The target is a PadR family transcriptional regulator from Halobacteria: MRSDLSAAEVHELRQDVSKFQTRILEILAEEDRYGLAVKRELEDYYGEKVNHGRLYPNLDGLIDYGLVEKSQLDRRTNNYELTDAGRAFVENDLEWQNSHANEDNGGGE

The starting design was a 76-residue minibinder: SDINLENEEDFKEQFKNMDPLFRKAIETAVRFGDATITTLATIYAKEKEIDTDDVILDIADDLREAVEYYKKYFPQ

Co-folded model of the target and the binder:
Amino acid sequence: MRSDLSAAEVHELRQDVSKFQTRILEILAEEDRYGLAVKRELEDYYGEKVNHGRLYPNLDGLIDYGLVEKSQLDRRTNNYELTDAGRAFVENDLEWQNSHANEDNGGGE
Amino acid sequence: SDINLENEEDFKEQFKNMDPLFRKAIETAVRFGDATITTLATIYAKEKEIDTDDVILDIADDLREAVEYYKKYFPQ
């Protein structure tokens, strides 16, 4: 069952979640991924290298916030996926952006 | 954060906040030489993700770059 995060709680997390971490959440919203796959998507977004030493503390932070969970696909591969709260976090942000983007998206209230 | 490793203050801030195991790997490679980088990358890959060639090579590239900036900004 999904964790109950209110709109106020999501808003408060937005102050603590970095832009870098927000991109990770967006990447995972498309599909669950292992660490290198997340790294490659981030590098594509930024147009520059993302260091492994930077990646894993940020993923751990998102797990600590309850927005991401780590599972094992097999004995060698860790997988990262959004929790229900993580999906709500991303969807809330996207709805806000779409409602303000232009008149073509005016139905998103 | 969106910190660039090519800037000295940005590198030092990122280094302070890096995964402790990755930071140790950088310091080890600086101390014992670039020949250790692939072995360190293998250890890191096994600990943090998966020890496939793709992951090991990608980590080795990250280590090599970070070692270069470490040597540039930290006196030996």
């Amino acid at each position: 069952m999904r964790s109950d995060l209110s709109a106020a709680e999501v808003h408060e997390l937005r102050q603590d979640v970095s832009k870098f971490q927000t991109r990770i959440l967006e990447i995972l919203a498309e599909e669950d991924r292992y660490g290198l796959a997340v790294k490659r998507e981030l590098e594509d977004y930024y147009g520059e290298k993302v260091n492994h030493g930077r990646l894993y503390p940020n993923l751990d932070g998102l797990i600590d916030y309850g927005l991401v969970e780590k599972s094992q696909l097999d004995r060698r591969t860790n997988n990262y996926e959004l929790t229900d709260a993580g999906r709500a976090f991303v969807e809330n942000d996207l709805e806000w952006q779409n409602s303000h983007a232009n008149e073509d998206n005016g139905g998103g209230e | 954060s969106d910190i660039n490793l090519e800037n000295e203050e940005d590198f030092k801030e990122q280094f302070k906040n890096m995964d402790p195991l990755f930071r140790k790997a950088i310091e080890t490679a600086v101390r014992f030489g670039d020949a250790t980088i692939t072995t360190l990358a293998t250890i890191y890959a096994k600990e943090k993700e998966i020890d496939t060639d793709d992951v090991i090579l990608d980590i080795a590239d990250d280590l090599r770059e970070a070692v270069e900036y470490y040597k540039k900004y930290f006196p030996q």

The site on the target included helical residues L36, K39, R40, H52, G53, R54, Y56, P57 and D60, loop residues Y34, K49, N51 and R76, and strand residues K70 and N78. The starting design had no reliable placement against the target, so its residues had no contacts to describe. All structures and outcomes here were computed, and no affinity was measured.

Each trial made one or more substitutions in the baseline, the best binder so far, and was compared with it.

## Trial 1: K48→S

K48→S swapped a long, positive side chain in the binder's third helix for a small polar one. The change was predicted to hurt binding. The variant found no settled position either, so no contact could explain the loss.

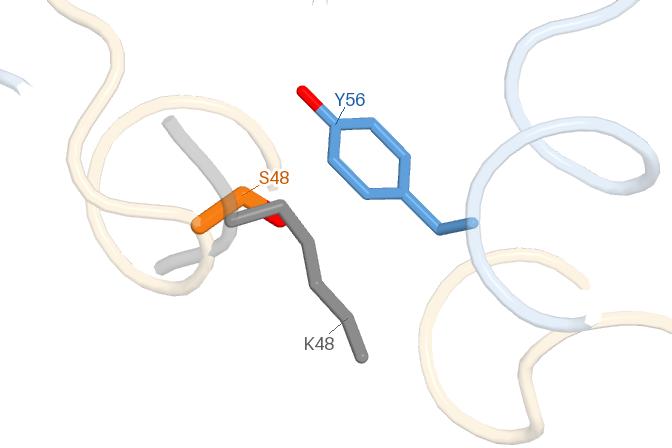
K48→S near target Y56, with the old side chain in gray, the new one in orange and the target in blue. In every panel, a dashed line is a polar contact in that particular model; some don't hold up in repeat predictions, and the text doesn't count them.

## Trial 2: F22→L

F22→L replaced an aromatic ring in helix 2 with a smaller, branched side chain. The mutation compromised predicted affinity. The binder remained unplaced, though the result hinted that the ring was useful.

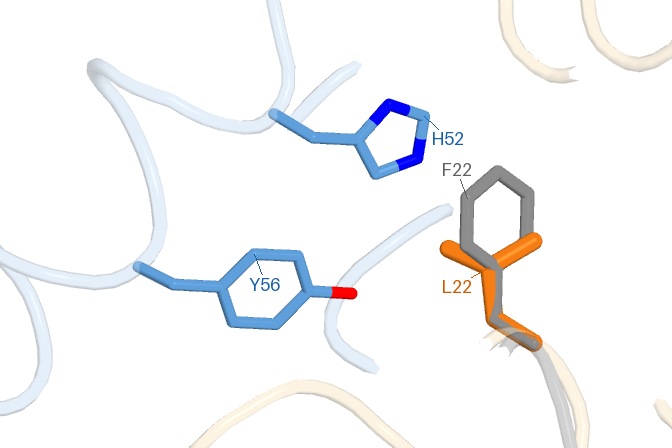
F22→L near target H52 and Y56, with the old binder superposed on the new pose.

## Trial 3: M18→L + F22→L

This trial paired the same helix 2 substitution with a leucine in place of a loop methionine. Predicted binding was weaker than the baseline's, again without a dependable pose. M18→L did not rescue F22→L.

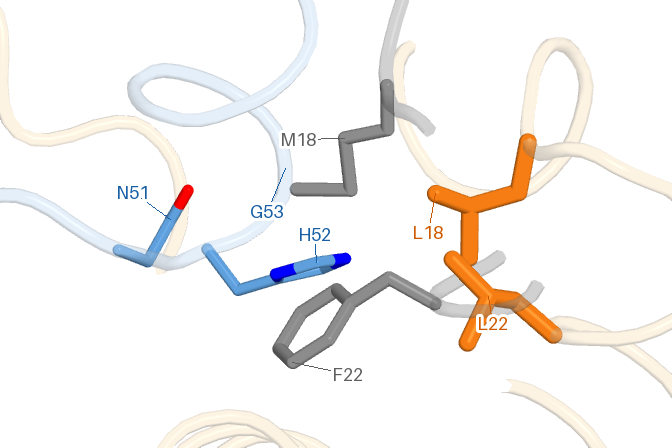
M18→L + F22→L beside target N51, H52 and G53.

## Trial 4: L5→V + I59→V

Two hydrophobic side chains were shortened, one in an early loop and one in helix 4. The binder was expected to hold the target about as tightly as before. This time a pose emerged, with V59 against target H52 and V5 making no consistent contact, but the baseline stayed.

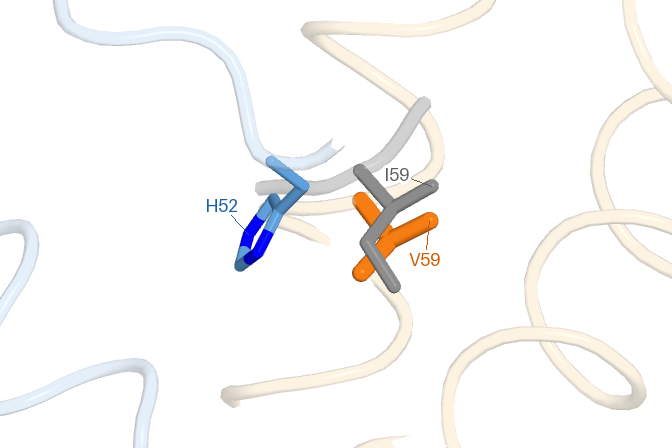
I59→V next to target H52.

## Trial 5: D19→H

D19→H exchanged a negative loop residue for a bulkier, mostly neutral ring. The change hurt modelled binding. With no trustworthy pose, the cause remained unclear.

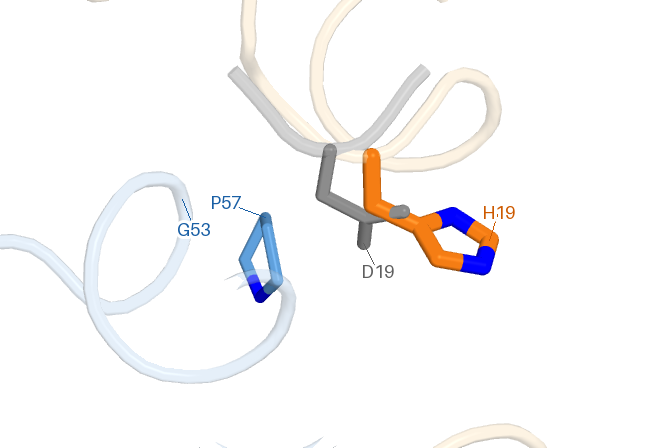
D19→H near target G53 and P57.

## Trial 6: L5→K

L5→K put a positive charge in place of the loop leucine. The mutation spared predicted affinity and left the binder unplaced. Together with trial 4, this suggested that position 5 mattered little.

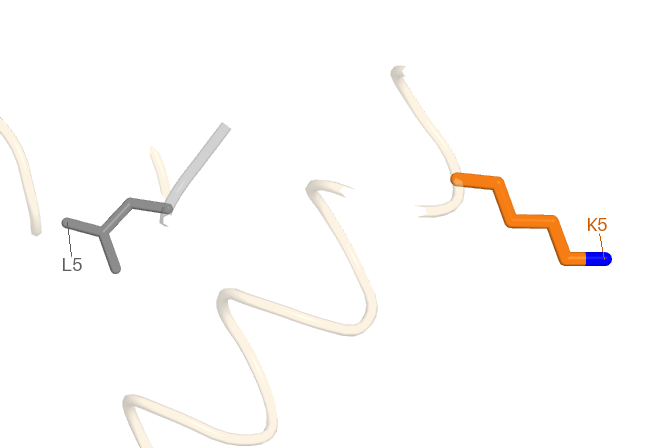
L5→K, with the old binder superposed on the new pose and no target residue close enough to draw.

## Trial 7: D54→A + I59→G

These substitutions trimmed a charge and a hydrophobic side chain from helix 4. Predicted binding was essentially unchanged. Since neither design docked convincingly, this said little about either position's role in a formed interface.

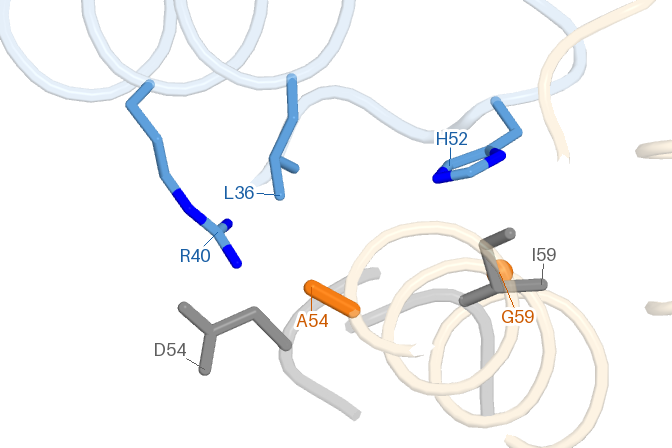
D54→A + I59→G near target L36, R40 and H52.

## Trial 8: D58→Q

D58→Q replaced another acid in helix 4 with a longer, neutral amide. The computed result was a binder that probably held the target less tightly. The lost charge may have mattered, but there was no firm pose to check.

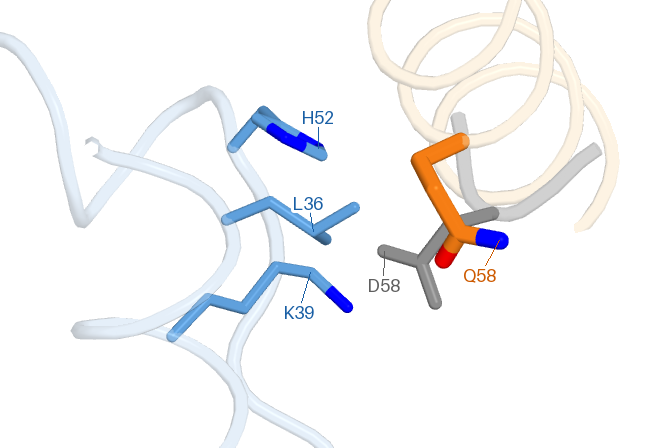
D58→Q near target L36, K39 and H52.

## Trial 9: D62→Y + E65→S

Two more helix 4 acids gave way, to an aromatic ring and a small hydroxyl group. The pair was predicted to hurt binding. No clear pose formed, and the starting design remained the baseline.

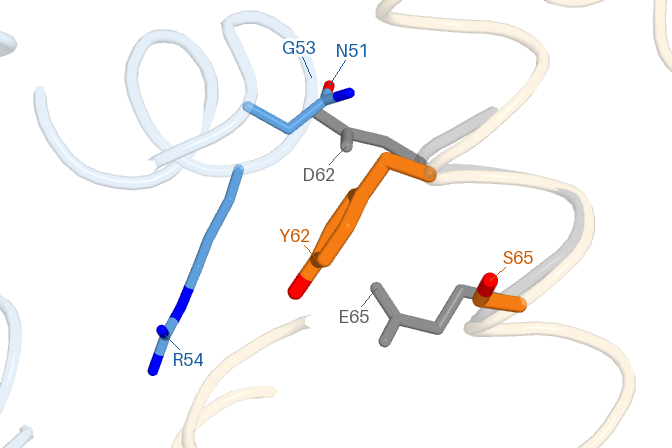
D62→Y + E65→S near target N51, G53 and R54, with the old binder superposed on the new pose.

## Trial 10: Q14→E + K48→R

Q14→E added a negative charge to helix 1, while K48→R kept helix 3's positive charge in a broader group. The pair boosted predicted affinity and became the baseline.

The binder now had a defined pose. E14 rested against target R54. R48 lay on target Y56, formed a salt bridge with D60 and made a backbone hydrogen bond to N78, though it also sat near the positive K70. Arginine's flat tip suits an aromatic ring beside an acid, and the setback with serine fitted that reading. Still, neither substitution was tested alone.

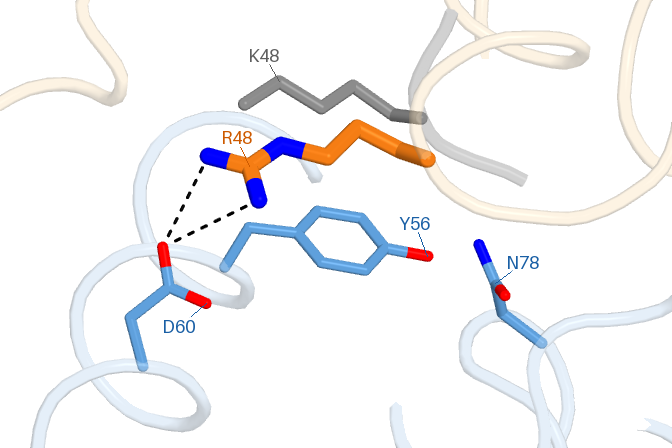
K48→R with target Y56, D60 and N78.

## Trial 11: E49→R + D62→L

The binder's loop residue E49 touched target G35 and Y56, and hydrogen-bonded to Y56 and the L36 backbone. D62 formed a salt bridge with target K39, touched N51 and H52, and hydrogen-bonded to the H52 backbone.

With arginine and leucine in their places, predicted binding fell far below the baseline's, and the pose was lost. Leucine could supply neither of D62's polar interactions, and arginine brought bulk and an opposite charge to the loop. Either could have been responsible.

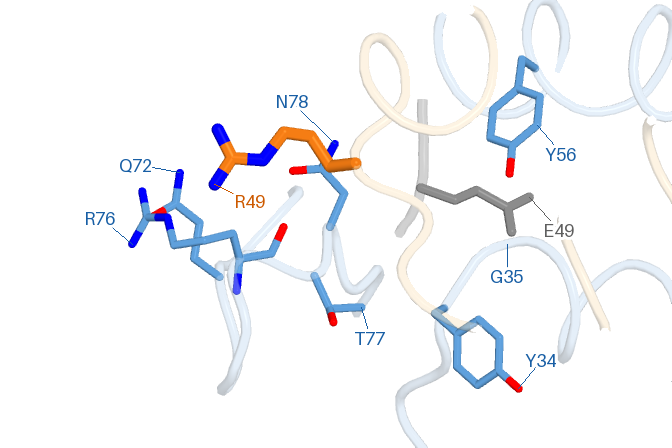
E49→R superposed on the earlier pose, among target Y34, G35, Y56, Q72, R76, T77 and N78.

## Trial 12: A66→L

A66, in helix 4, had no lasting contact with the target. With leucine there, the binder was expected to bind more tightly, and this became the baseline.

L66 reached target N51. Elsewhere, binder E14 gained a hydrogen bond to N51, and F22 settled against target H52. The larger side chain probably filled a gap and helped seat its neighbours.

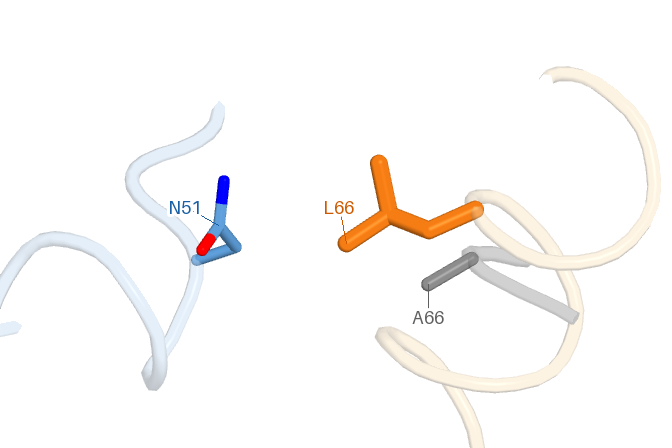
A66→L beside target N51.

## Trial 13: V55→L + D58→I + E65→W

All three positions lay in helix 4. V55 and D58 both touched target L36, and D58 also formed a salt bridge with K39 and a hydrogen bond to H52. E65 paired with target K49.

The change was predicted to hurt binding badly, and the binder no longer docked reliably. Replacing two acids that faced lysines with hydrophobic residues was a likely cause, in keeping with trials 8 and 9, though added bulk may have contributed.

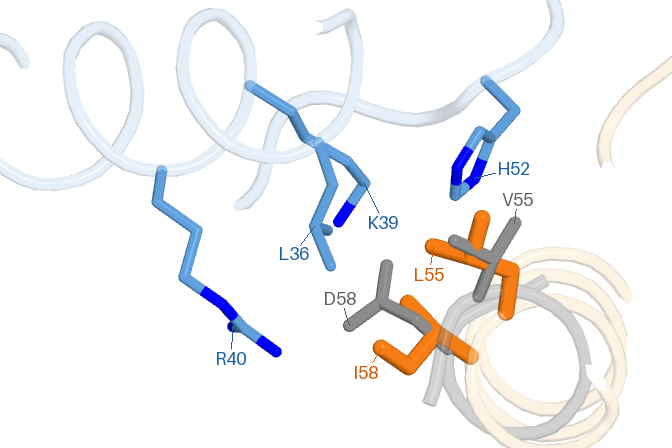
V55→L + D58→I near target L36, K39, R40 and H52.

## Trial 14: F22→L + D54→E + L66→D

Binder F22 lay against target H52 and G53, D54 grazed Y34 and L36, and L66 touched N51. The three substitutions compromised predicted affinity and were not kept.

E54 packed against target L36 and R40, forming a salt bridge with the latter, and D66 hydrogen-bonded to N51. However, L22 touched only G53, and the binder lost both E14's hydrogen bond to N51 and D62's salt bridge with K39. Those losses apparently outweighed the gains. F22→L had also fared poorly alone, but L66→D may have shared the blame.

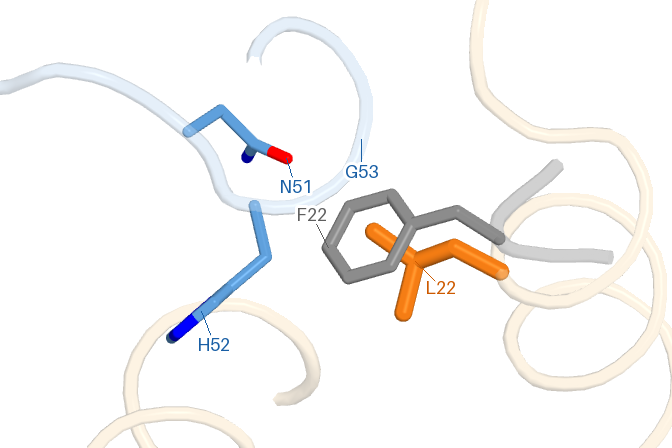
F22→L beside target N51, H52 and G53.

## Trial 15: D54→E + V55→T

In the baseline, D54 only brushed target Y34 and L36, while V55 packed against L36. Predicted binding improved greatly with this pair, making it the new baseline.

E54 again touched target L36 and bridged to R40, while T55 made only glancing contact with L36 and H52. Binder I50 gained contact with target Y56, and D51 and T52 with R76. Binder D2 also moved away from the like-charged target E48, although the F22 contact with target H52 and the Y44 contact with Y56 disappeared.

Glutamate's extra carbon plausibly brought its charge within reach of R40. Yet the same bridge had appeared in trial 14, so it did not guarantee a gain, and T55 may have helped too.

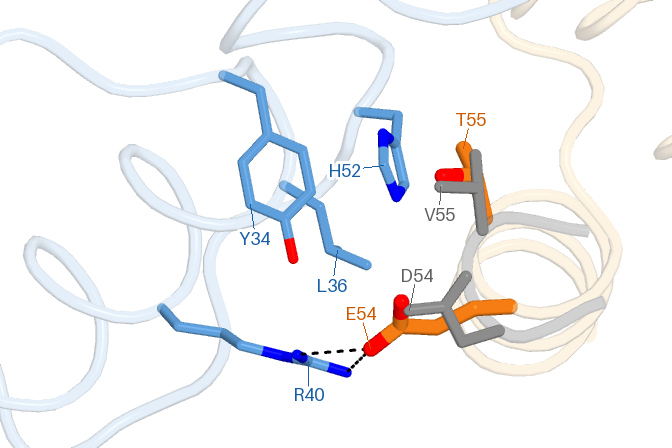
D54→E + V55→T among target Y34, L36, R40 and H52.

## Trial 16: E49→G + T52→H + D53→E

By now, binder E49 only skimmed target Q72 and the stretch from R75 to N78. T52, in the same loop, touched R76, and D53, in helix 4, had no stable contact. The variant was expected to bind more tightly, and all three substitutions were carried forward.

The binder's new H52 packed against target Y34 and R76. G49 barely met the target, and E53 still made no regular contact. Binder D51 gained a backbone-to-backbone hydrogen bond with R76, and Y44 returned to target Y56. The histidine ring may have added useful surface while glycine let the loop adjust. Evidently, an acid at position 49 was not required in this pose.

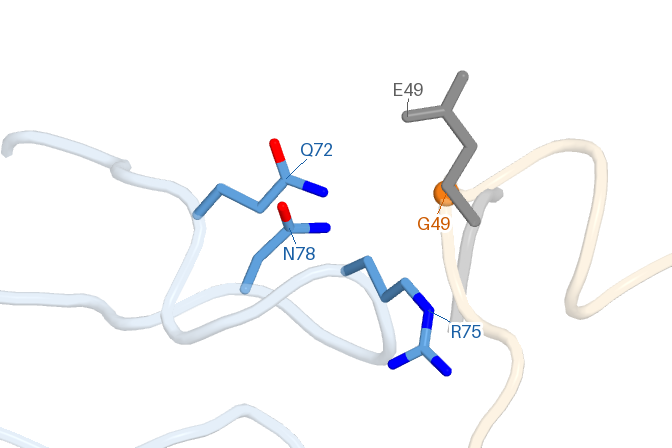
E49→G near target Q72, R75 and N78.

## Trial 17: E14→L + Y44→F + H52→Q

Binder E14 hydrogen-bonded to target N51 and touched R54, Y44 lay on Y56, and binder H52 contacted Y34 and R76. The change hurt predicted binding, so the baseline stood.

L14 still touched target R54 but could not hydrogen-bond to N51. F44 kept its contact with Y56. Q52 lost Y34, although it stayed against R76 and bonded to its backbone. The missing N51 bond and Y34 contact were plausible causes, but their effects could not be separated.

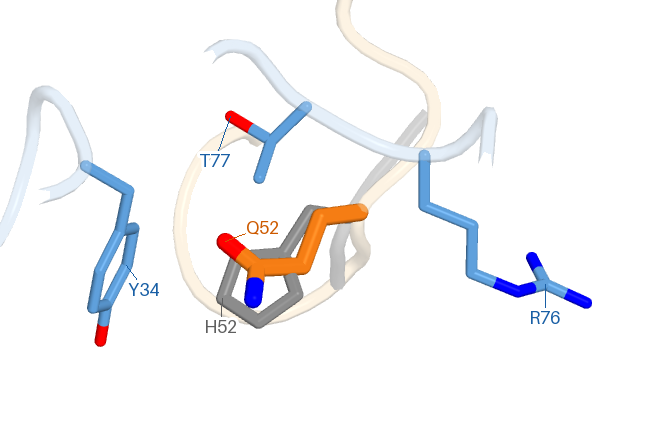
H52→Q beside target Y34, R76 and T77.

## What this target wants

The best design came from trial 16 and carried Q14→E + K48→R + E49→G + T52→H + D53→E + D54→E + V55→T + A66→L. It had a confidently modelled interface and was predicted to bind far better than the starting design.

Its sequence was: SDINLENEEDFKEEFKNMDPLFRKAIETAVRFGDATITTLATIYAKERGIDHEETILDIADDLRELVEYYKKYFPQ

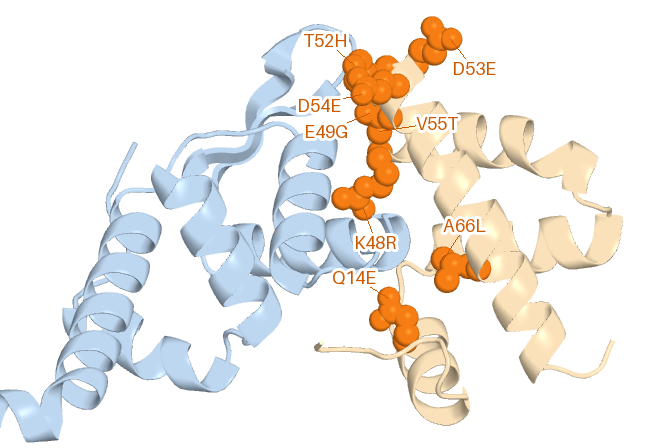
The final complex, with the target in pale blue, the binder in pale orange and the substituted side chains as orange spheres.

The predictions favored an acidic face on helix 4. Binder E54 paired with target R40, D58 with K39, and D62 with K39 and K49, with the latter two acids also hydrogen-bonding to target H52. Hydrophobic residues complemented them: I59 against target H52, and L66, the only gain traced to a single substitution, against N51.

Around target Y56, the favored design placed Y44, I50 and R48, whose positive charge met target D60. In the adjoining binder loop, D51's backbone bonded to target R76, and a histidine at 52 touched both R76 and Y34. Across the site, acidic D2 and E14 met target R54, with E14 also bonding to N51, while M18, D19 and F22 covered G53.

The predictions argued against shrinking F22 to leucine, putting serine at 48 or histidine at 19, and removing the charge at 58 or 62. Because many substitutions were tried in groups, these preferences are best supported as a combination.